Target, a DUF3969 family protein from Klebsiella: MIHLIIEDRENALNYIPLIRRHLPHLAINAIKHNLNTSGYVTSFDEDKICDDILEEQSPIGDFLNLIKTLQNSGAQIKFIEQTDEESGDELPLNQLLNYVERAREIANQIERENELIIRG
Starting binder, a 69-residue minibinder: NRPRVTQQTALRLFREVRAEHPGASEAETILEVRLRLARENGRFDPNDPYVIYRVTFYVRLFRSFAENQ

Backbone model:
């Protein structure tokens, strides 16, 4: 699991409309509570990285759009990668982006291989 | 519902296969991970296109980062 955290408490409540726009199932009071206590926004399931990754809309694409929107609004964000019930380690944004970029390249490779088999 | 091939399980199996078979090719590694996955959990069919895709994806991903370290 990758946990998205907003670090800047001074402006945390300004992000509520943006978070609701991307996560409309979350109650406003739950978002407000999480932002005031820990800065927690949402979690992304790493097992979904390759889901629809080449499609116009994908789980990882939606997660990256939320990240981009928060950053463009001036949010100071971090990510905690938790693989078990143990405490997670901080995951730098550049490592997350490299992971997704490599995942997209591999998905393209597999698709090209499948196309060659079909045509071949 | 189809059981998911998780990144955590795929990484563990990938590491096991590499430790036991350090000279294995990518294709050999993918096959062995698929077979181990099915042995650990009988709900997985190693010849299911979903299993083949997910294991192929994860093995290539893990090899990519291992080679760049």
């Amino acid at each position: 699991m990758i946990h998205l955290i907003i670090e800047d408490r001074e402006n945390a409540l300004n992000y509520i409309p943006l978070i609701r726009r991307h996560l409309p199932h979350l109650a406003i009071n739950a978002i407000k509570h999480n932002l005031n206590t820990s800065g927690y926004v949402t979690s992304f399931d790493e097992d979904k990285i390759c889901d629809d990754i080449l499609e116009e809309q994908s789980p990882i694409g939606d997660f990256l759009n939320l990240i981009k929107t928060l950053q463009n609004s001036g949010a100071q964000i971090k990510f905690i990668e938790q693989t078990d019930e143990e405490s997670g380690d901080e995951l730098p944004l550049n490592q997350l982006l490299n992971y997704v970029e490599r995942a997209r390249e591999i998905a393209n490779q597999i698709e090209r291989e499948n196309e060659l088999i079909i045509r071949g | 519902n189809r059981p998911r091939v998780t990144q955590q399980t795929a990484l563990r199996l990938f590491r096991e296969v590499r430790a036991e078979h350090p000279g294995a090719s990518e294709a050999e590694t993918i096959l062995e991970v698929r077979l181990r996955l099915a042995r650990e959990n009988g709900r997985f069919d190693p010849n299911d296109p979903y299993v083949i895709y997910r294991v192929t994806f994860y093995v290539r991903l893990f090899r990519s980062f291992a080679e760049n370290q």

The binder sat on a surface of the target built mostly from helices. One side of this site was acidic and polar, with Asp45, Asp47, Lys48 and Asp51. The middle was more nonpolar, with Cys50, Ala103, Ile106, Ala107 and Ile110. Around it lay Tyr99, Arg102, Gln109 and Glu113, with Asp84 at the edge.

The binder met this surface with its N-terminal loop, the start of its first helix and one long face of its third helix. In the loop, Arg4 paired with the target's Asp51 and Thr6 rested on Asp47. At the start of helix 1, Gln7 made a backbone hydrogen bond to Asp47. Along helix 3, Tyr53, Arg54, Thr56, Phe57, Arg60, Leu61, Ser64 and Phe65 all touched the target.

No laboratory measurement stands behind this account: a structure prediction model supplied the complexes and was also the judge of whether each mutation helped or hurt. Each candidate was compared with the template, meaning the best design so far, and replaced it only when predicted to be better.

Against the target, the F57R candidate was predicted to perform far worse than the template. Phe57, in the middle of the binder's helix 3, had packed against the target's Cys50, Ala103 and Ile106. With arginine there, the model found no placement of the binder that it trusted, so there were no new contacts to interpret. A likely reason is that a long, charged side chain was poorly suited to a largely nonpolar patch that had held an aromatic ring. The template stayed unchanged.

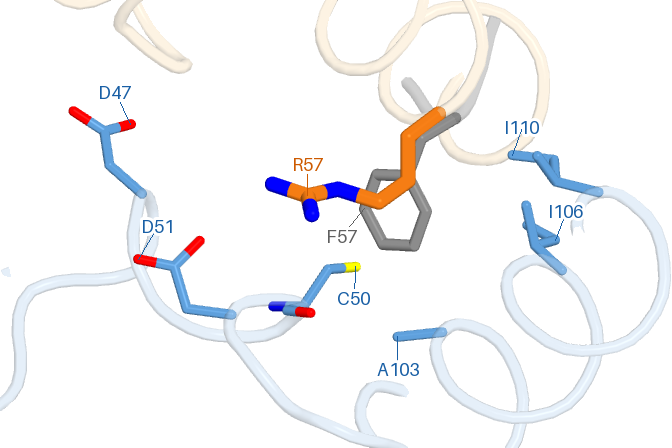
F57R on the binder, with the old side chain in gray, the new one in orange and target residues Asp47, Cys50, Asp51, Ala103, Ile106 and Ile110 in blue. Only one of the repeated predictions is pictured each time, with dashes for its possible hydrogen bonds; the discussion ignores those that don't recur across predictions.

In our computational screen, R54E was predicted to leave binding about unchanged. Arg54, on helix 3, had used its side chain to hydrogen-bond to the backbone of the target's Asp47, packed on Cys50 and formed a salt bridge with Asp51. Glu54 kept no lasting contact with the target, as might be expected of an acid placed near other acids. Phe57 gained a contact with Ile49, but the contacts did not really explain why losing so much cost so little. The mutation was not carried forward.

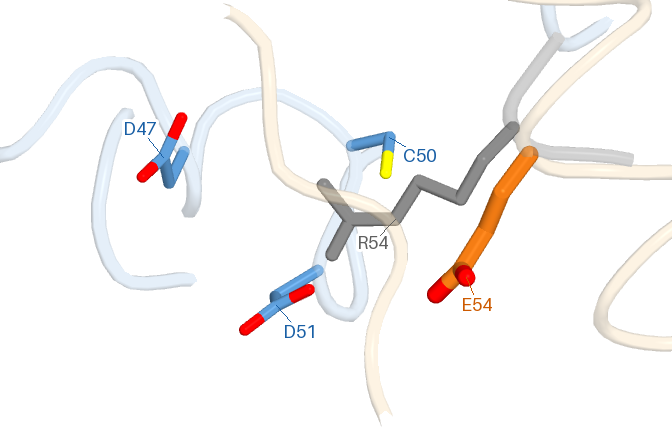
R54E on the binder, beside target residues Asp47, Cys50 and Asp51.

Swapped into the template together, R4S, L61E and F65V were predicted to impair binding severely. Arg4, in the loop, had bonded to the backbone of the target's Asp47 and paired with Asp51. Leu61 had packed on Tyr99, Arg102 and Ile106, and Phe65, one turn further along helix 3, on Tyr99 and Arg102. No trustworthy placement emerged for the triple mutant. Putting an acid in place of greasy Leu61 may have contributed, but the three changes could not be separated. The template stayed as it was.

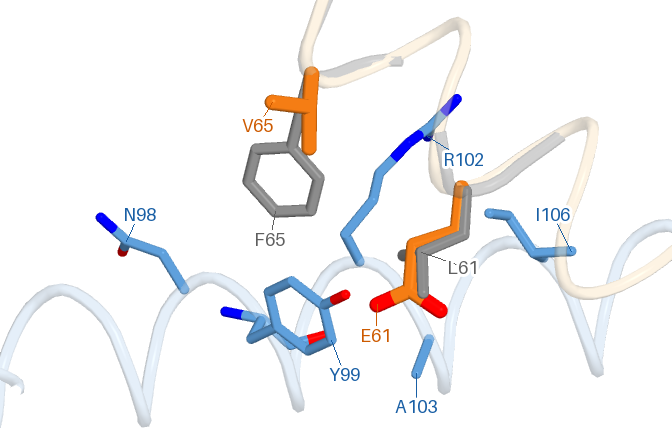
L61E and F65V, with the variant laid onto the earlier design's pose, near target residues Asn98, Tyr99, Arg102, Ala103 and Ile106.

Against the target, the R60F candidate was predicted to perform worse than the template. Arg60, on helix 3, had packed on the target's Ile106 while forming a salt bridge with Glu113. Phe60 touched more of the surface, reaching Ile106, Gln109, Ile110 and Glu113, but it could not offer a charge or a hydrogen bond to that acid. Losing the polar partner for Glu113 was a plausible reason for the decline. Elsewhere, Phe65 lost Tyr99, and Arg4 came close to Lys48, which carries the same charge. The mutation was dropped.

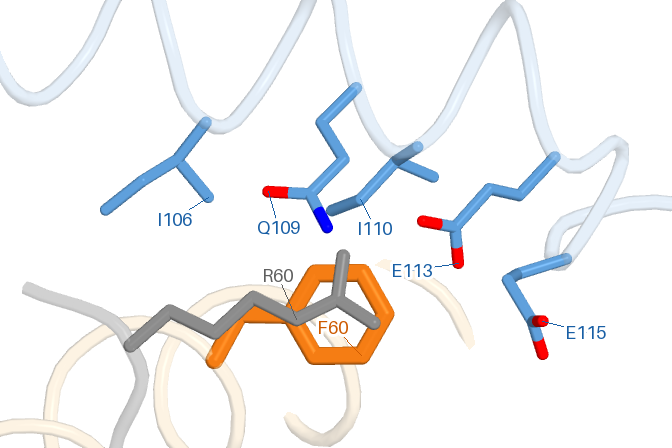
R60F on the binder, with target residues Ile106, Gln109, Ile110, Glu113 and Glu115.

In our computational screen, the combination of Q7K, F57Y and F65M was predicted to leave binding about unchanged. Lys7 kept the backbone hydrogen bond to the target's Asp47 and gained a salt bridge with Glu46, but lost the bond that Gln7 had made to Tyr99. Tyr57 packed on Cys50, Ala103 and Ile106 just as Phe57 had, which suggests that another aromatic ring could fill the same place. Met65 made no steady contact. Gains and losses may have offset each other, though the grouping hid each one's share. None was kept.

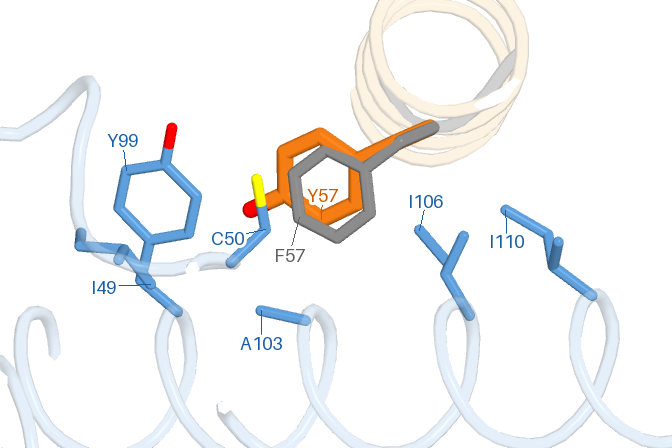
F57Y on the binder, surrounded by target residues Ile49, Cys50, Tyr99, Ala103, Ile106 and Ile110.

Swapped into the template together, Q7F, R54M and Y58F were predicted not to alter binding appreciably. Phe7 packed on the target's Glu46 and Tyr99 and retained the backbone hydrogen bond to Asp47, which did not rely on the side chain. Met54 still lay on Cys50 but gave up the polar links to Asp47 and Asp51. Tyr58 had only brushed Glu46 and Asp47, and Phe58 made no lasting contact. The added packing at position 7 may have balanced the lost polar contacts, but this remained a guess. The template stayed in place.

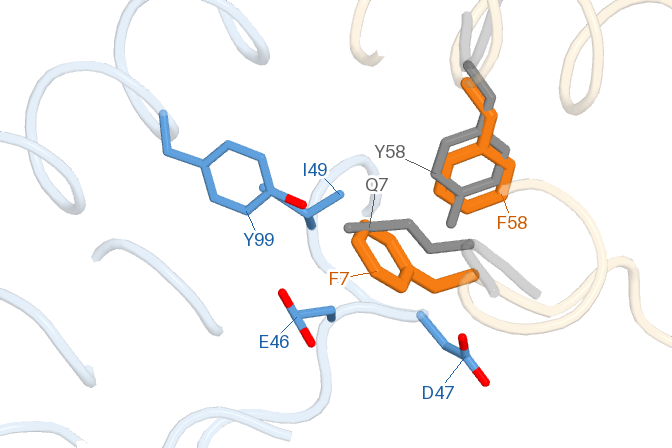
Q7F and Y58F on the binder, with target residues Glu46, Asp47, Ile49 and Tyr99.

Against the target, the F65M candidate was predicted to perform better than the template. Phe65, near the end of helix 3, had packed on the target's Tyr99 and Arg102, whereas Met65 only grazed Tyr99. Leu61 also lost its contact with Arg102. In return, Arg4 packed on Lys48, Phe57 reached Ile49, and the side chain of Tyr58 bonded to the backbone of Asp47. The direct contacts at position 65 did not explain the gain; the small improvements elsewhere might have. F65M was carried forward into a new template.

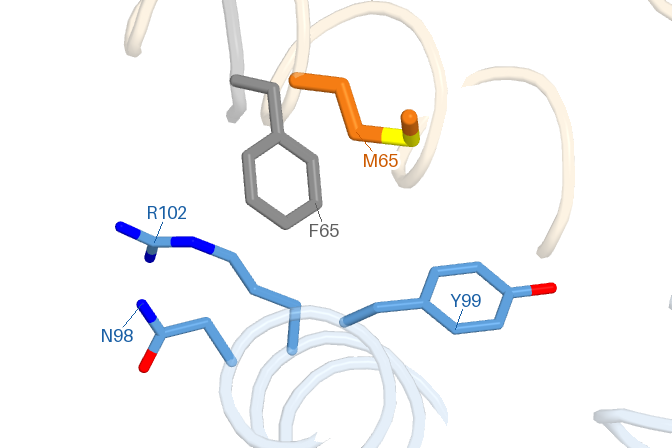
F65M on the binder, near target residues Asn98, Tyr99 and Arg102.

In our computational screen, R54K was predicted to strengthen binding. Lys54 reproduced all that Arg54 had done on helix 3: a side-chain hydrogen bond to the backbone of the target's Asp47, packing on Cys50 and a salt bridge with Asp51. The differences lay nearby. Arg4 now paired with Asp45 and Asp47, and Tyr50 hydrogen-bonded to Asp51, while Gln8 lost a bond to Asp84 and Phe57 lost Ile49. The shorter lysine may have left more room for its neighbors to meet these acids. R54K joined F65M in the template.

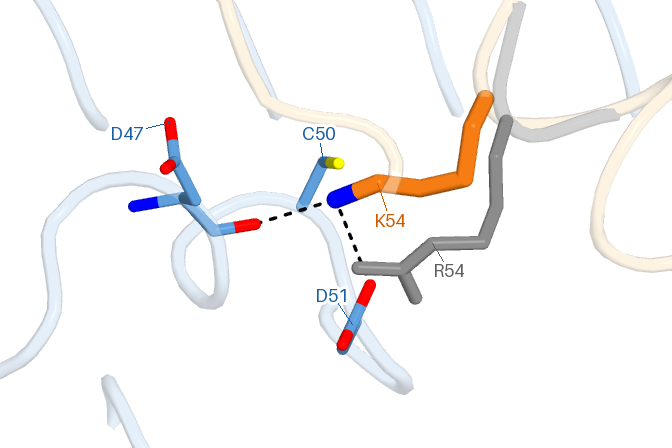
R54K on the binder, with target residues Asp47, Cys50 and Asp51.

Swapped into the template together, R4Q, Q8R and L61Y were predicted to impair binding severely. Gln4 lost the salt bridges to the target's Asp45 and Asp47 and merely brushed Asp51. Arg8, near the start of helix 1, had little contact with Asp47. Tyr61 touched Ile49, Ala103 and Ile106 instead of Leu61's Tyr99, Arg102 and Ile106. Tyr50 also lost its hold on Asp51, and Gln7 its bond to Tyr99. So many contacts moved at once that no single mutation could be blamed, and the template was retained.

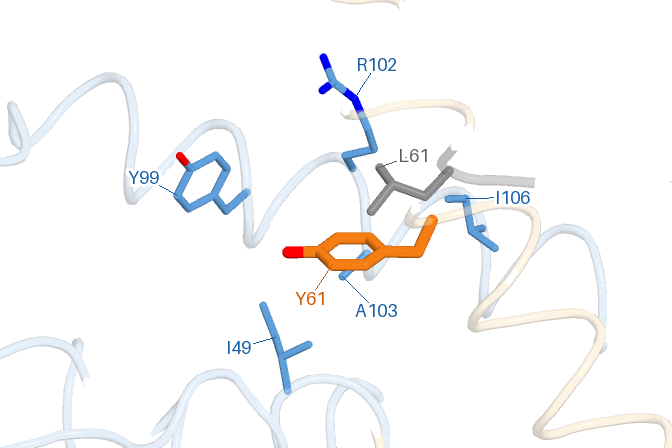
L61Y on the binder, with target residues Ile49, Tyr99, Arg102, Ala103 and Ile106.

Against the target, the F57G candidate was predicted to perform far worse than the template. Phe57 was again the residue packing on the target's Cys50, Ala103 and Ile106. Glycine has no side chain to fill that space, and the model gave no placement it trusted. Together with F57R, this suggested that the site needed a side chain that was both bulky and nonpolar in character. The mutation was not kept.

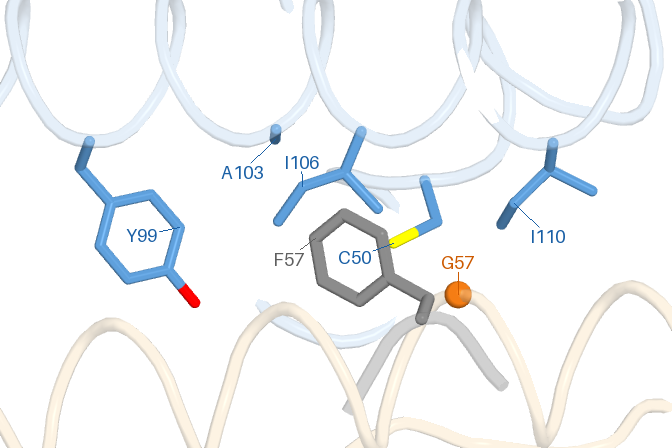
F57G on the binder, with target residues Cys50, Tyr99, Ala103, Ile106 and Ile110.

In our computational screen, the combination of Q7H, Q8N and F57V was predicted to weaken binding greatly. His7 packed on the target's Glu46 and Tyr99 and bonded to Tyr99, but the backbone hydrogen bond to Asp47 was gone. Asn8 grazed several residues without settling on any. Val57 reached only Ile110, leaving Cys50, Ala103 and Ile106. Valine's smaller size offers a reasonable explanation for that lost packing, although the other two mutations may also have mattered. The template did not change.

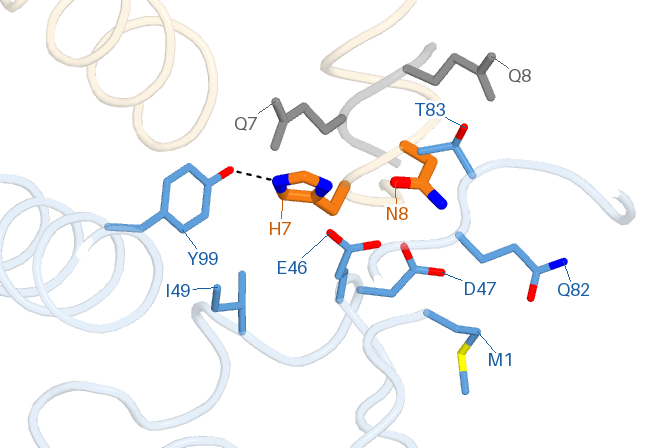
Q7H and Q8N on the binder, with target residues Met1, Glu46, Asp47, Ile49, Gln82, Thr83 and Tyr99.

Swapped into the template together, G42P, K54R and A66L were predicted to impair binding. Position 42, in a loop, and position 66, on helix 3, made no steady contact with the target before or after. Arg54 restored the starting residue and repeated each of Lys54's contacts. However, Tyr50 lost Asp51, and Tyr53 lost its side-chain bond to the backbone of Cys50. The loss fitted the earlier preference for lysine at 54, but the other two changes could have acted through the binder's own shape. None was adopted.

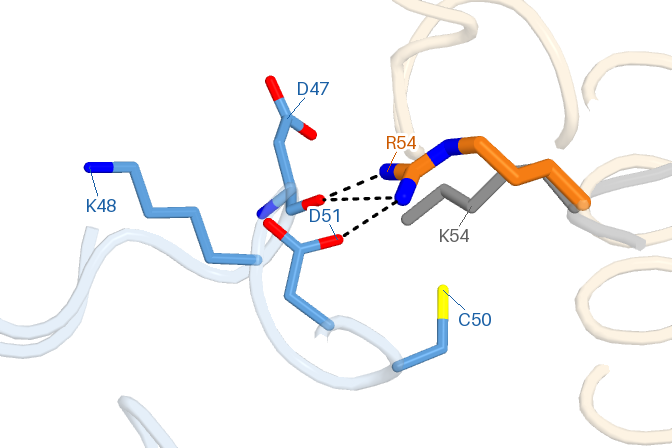
K54R on the binder, with target residues Asp47, Lys48, Cys50 and Asp51.

Against the target, the candidate with Y50V, Y58Q and R60K was predicted to perform worse than the template. Tyr50, at the start of helix 3's contact face, had packed on and hydrogen-bonded to the target's Asp51; Val50 did neither. Gln58 lost Tyr58's bond to Asp47. Lys60, by contrast, kept the salt bridge with Glu113 and packed on Ile106, Gln109 and Ile110. The lost polar contacts at 50 and 58 were therefore likelier causes than the lysine, though this was not tested separately. All three were dropped.

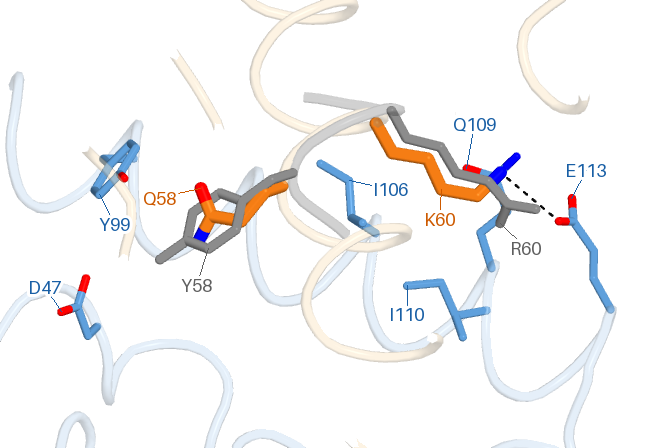
R60K and Y58Q on the binder, with target residues Asp47, Tyr99, Ile106, Gln109, Ile110 and Glu113.

In our computational screen, R60Q was predicted to leave binding about unchanged. Gln60 exchanged Arg60's salt bridge with the target's Glu113 for a hydrogen bond and lost the packing on Ile106. Set beside the poorer R60F, this suggested that a polar link to Glu113 mattered more here than extra packing or a full charge. Arginine remained in the template.

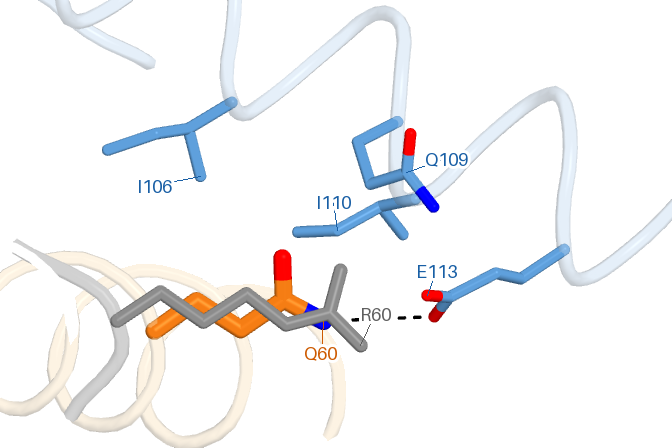
R60Q on the binder, with target residues Ile106, Gln109, Ile110 and Glu113.

Swapped into the template together, R4Q, Q7K and L61Y were predicted to boost binding. Gln4 packed on the target's Asp47 in place of Arg4's salt bridges to Asp45 and Asp47. Lys7 kept the backbone hydrogen bond to Asp47 but lost the bond to Tyr99. Tyr61 packed on Tyr99, Arg102 and Ile106, exactly as Leu61 had. R4Q and L61Y had also appeared in the failed group with Q8R, so that pair was not harmful in every setting. The contacts did not show which mutation brought the gain. All three entered the template.

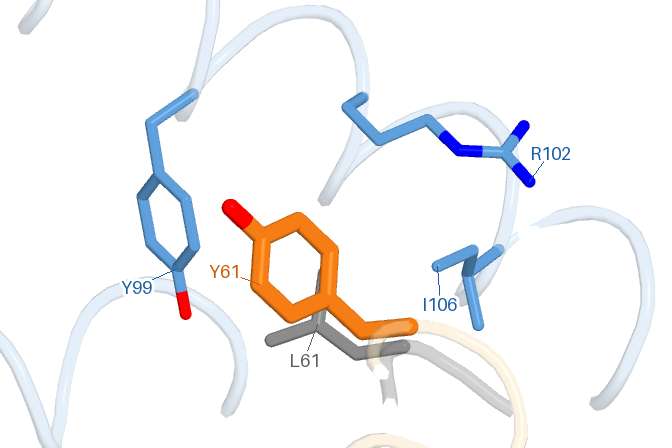
L61Y on the binder, with target residues Tyr99, Arg102 and Ile106.

Against the target, the candidate with Q4R, Y53R and K54Q was predicted to perform far worse than the template. Arg4 regained a salt bridge with the target's Asp51 but also lay close to like-charged Lys48. Tyr53, on helix 3, had packed on Cys50 and Ile110 and bonded to the backbone of Cys50; Arg53 turned to Leu54, Ile110 and Asn114. Gln54 kept only the packing on Cys50. The uncharged glutamine could not replace lysine's salt bridge with Asp51, but the damage could not be divided among the three. The template was unchanged.

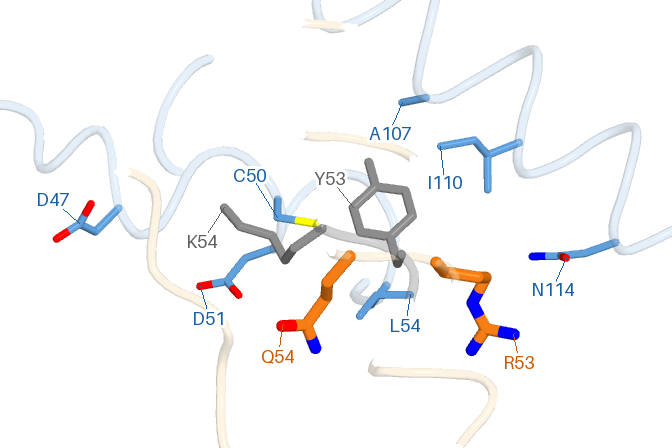
Y53R and K54Q on the binder, with target residues Asp47, Cys50, Asp51, Leu54, Ala107, Ile110 and Asn114.

In our computational screen, the combination of P3Y, Y53R and K54R was predicted to weaken binding greatly. Tyr3, in the loop, made no more steady contact with the target than Pro3 had. Arg54 kept all of Lys54's contacts. Arg53 instead left Cys50 and Ile110 for Leu54 and Glu55, forming a salt bridge with the latter. Since position 54 held its contacts, losing the tyrosine ring at 53 was a reasonable suspect, but not a proven one. None of the three was kept.

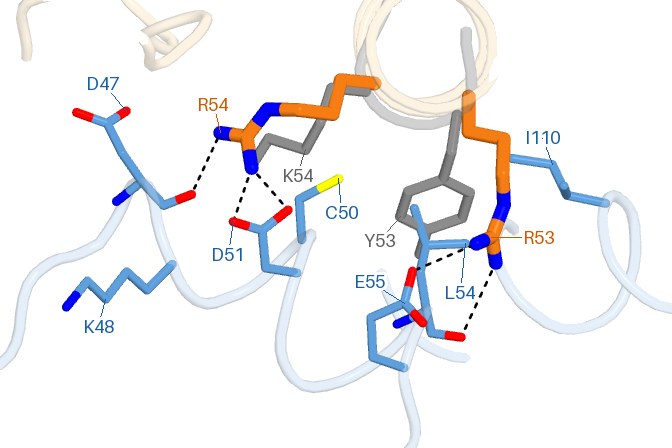
Y53R and K54R on the binder, with target residues Asp47, Lys48, Cys50, Asp51, Leu54, Glu55 and Ile110.

Swapped into the template together, K7A, Q8R and K54Q were predicted to impair binding severely. The whole binder shifted on the target. Ala7 lost the backbone hydrogen bond to Asp47, while Arg8 made one of its own there. Gln54 held nothing steadily, and both Gln4 and Tyr50 lost their contacts with the acidic side. The loss of lysine's charge at 54 may have loosened that side, but the shift and the grouping prevented a firm assignment. The template stayed.

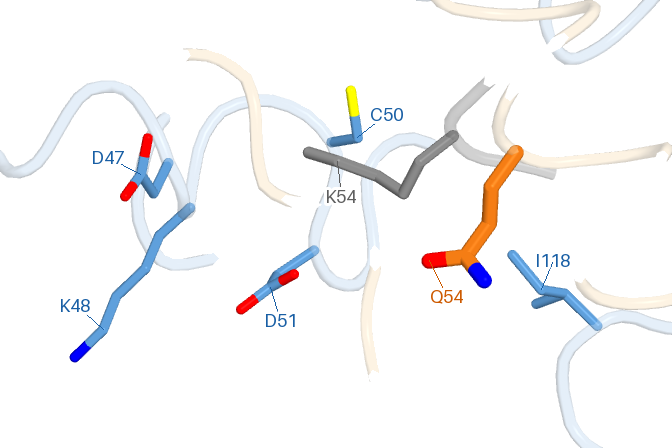
K54Q on the binder, with target residues Asp47, Lys48, Cys50, Asp51 and Ile118.

Against the target, the Y50R candidate was predicted to perform on par with the template. Tyr50 had packed on and hydrogen-bonded to the target's Asp51, and Arg50 met the same acid through a salt bridge. Gln4 also gained contacts with Asp45 and Lys48. One favorable link to Asp51 seemed to have replaced another, so tyrosine was retained.

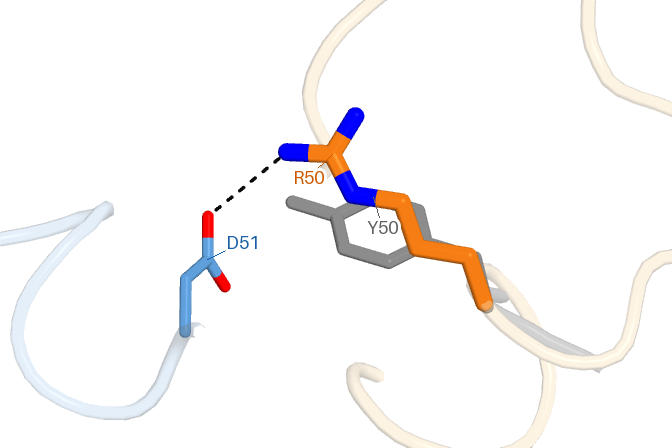
Y50R on the binder, beside target residue Asp51.

The best design was therefore the template that had gained R4Q, Q7K and L61Y on top of F65M and R54K. It was predicted to be far better than the starting binder, with a confidently modelled interface. Whether it binds in reality remains unknown.

Best design: NRPQVTKQTALRLFREVRAEHPGASEAETILEVRLRLARENGRFDPNDPYVIYKVTFYVRYFRSMAENQ

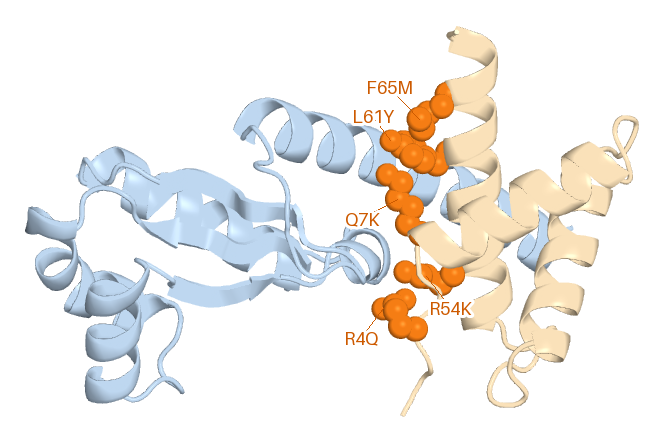
The whole complex, with the target in pale blue, the binder in pale orange and the side chains that differ from the start as orange spheres.

Taken together, the predictions favored a binder whose third helix supplied a nonpolar center with polar contacts on either side. Position 57 was the clearest anchor. It wanted a large aromatic side chain against the target's Cys50, Ala103 and Ile106: phenylalanine served throughout, and tyrosine was tolerated in a group. Arginine and glycine each failed badly alone, and valine failed in company. Tyrosine at 53 was also worth keeping, since both groups containing Y53R did far worse.

Near the target's Asp47 and Asp51, lysine at 54 was favored over arginine. Glutamine there appeared only in groups that failed badly, yet glutamate and methionine had been tolerated in the starting design, so a positive charge was a preference and not a strict rule. Position 50 favored a side chain able to engage Asp51, either tyrosine or arginine. At position 60, arginine or glutamine could answer Glu113, while phenylalanine was worse. Tyrosine at 58 offered a bond to Asp47, but its own value was never isolated.

At position 61, tyrosine could match leucine's contacts, though its benefit was seen only in a group; glutamate appeared in a failed one. Methionine at 65 was favored over phenylalanine for reasons the contacts left unclear. At position 7, the backbone bond to Asp47 survived with glutamine, lysine or phenylalanine and vanished in the failed groups with histidine or alanine. Glutamine at 4 was acceptable in the best design. Position 8 was best left as glutamine, because every group that changed it did far worse, though no test changed it alone.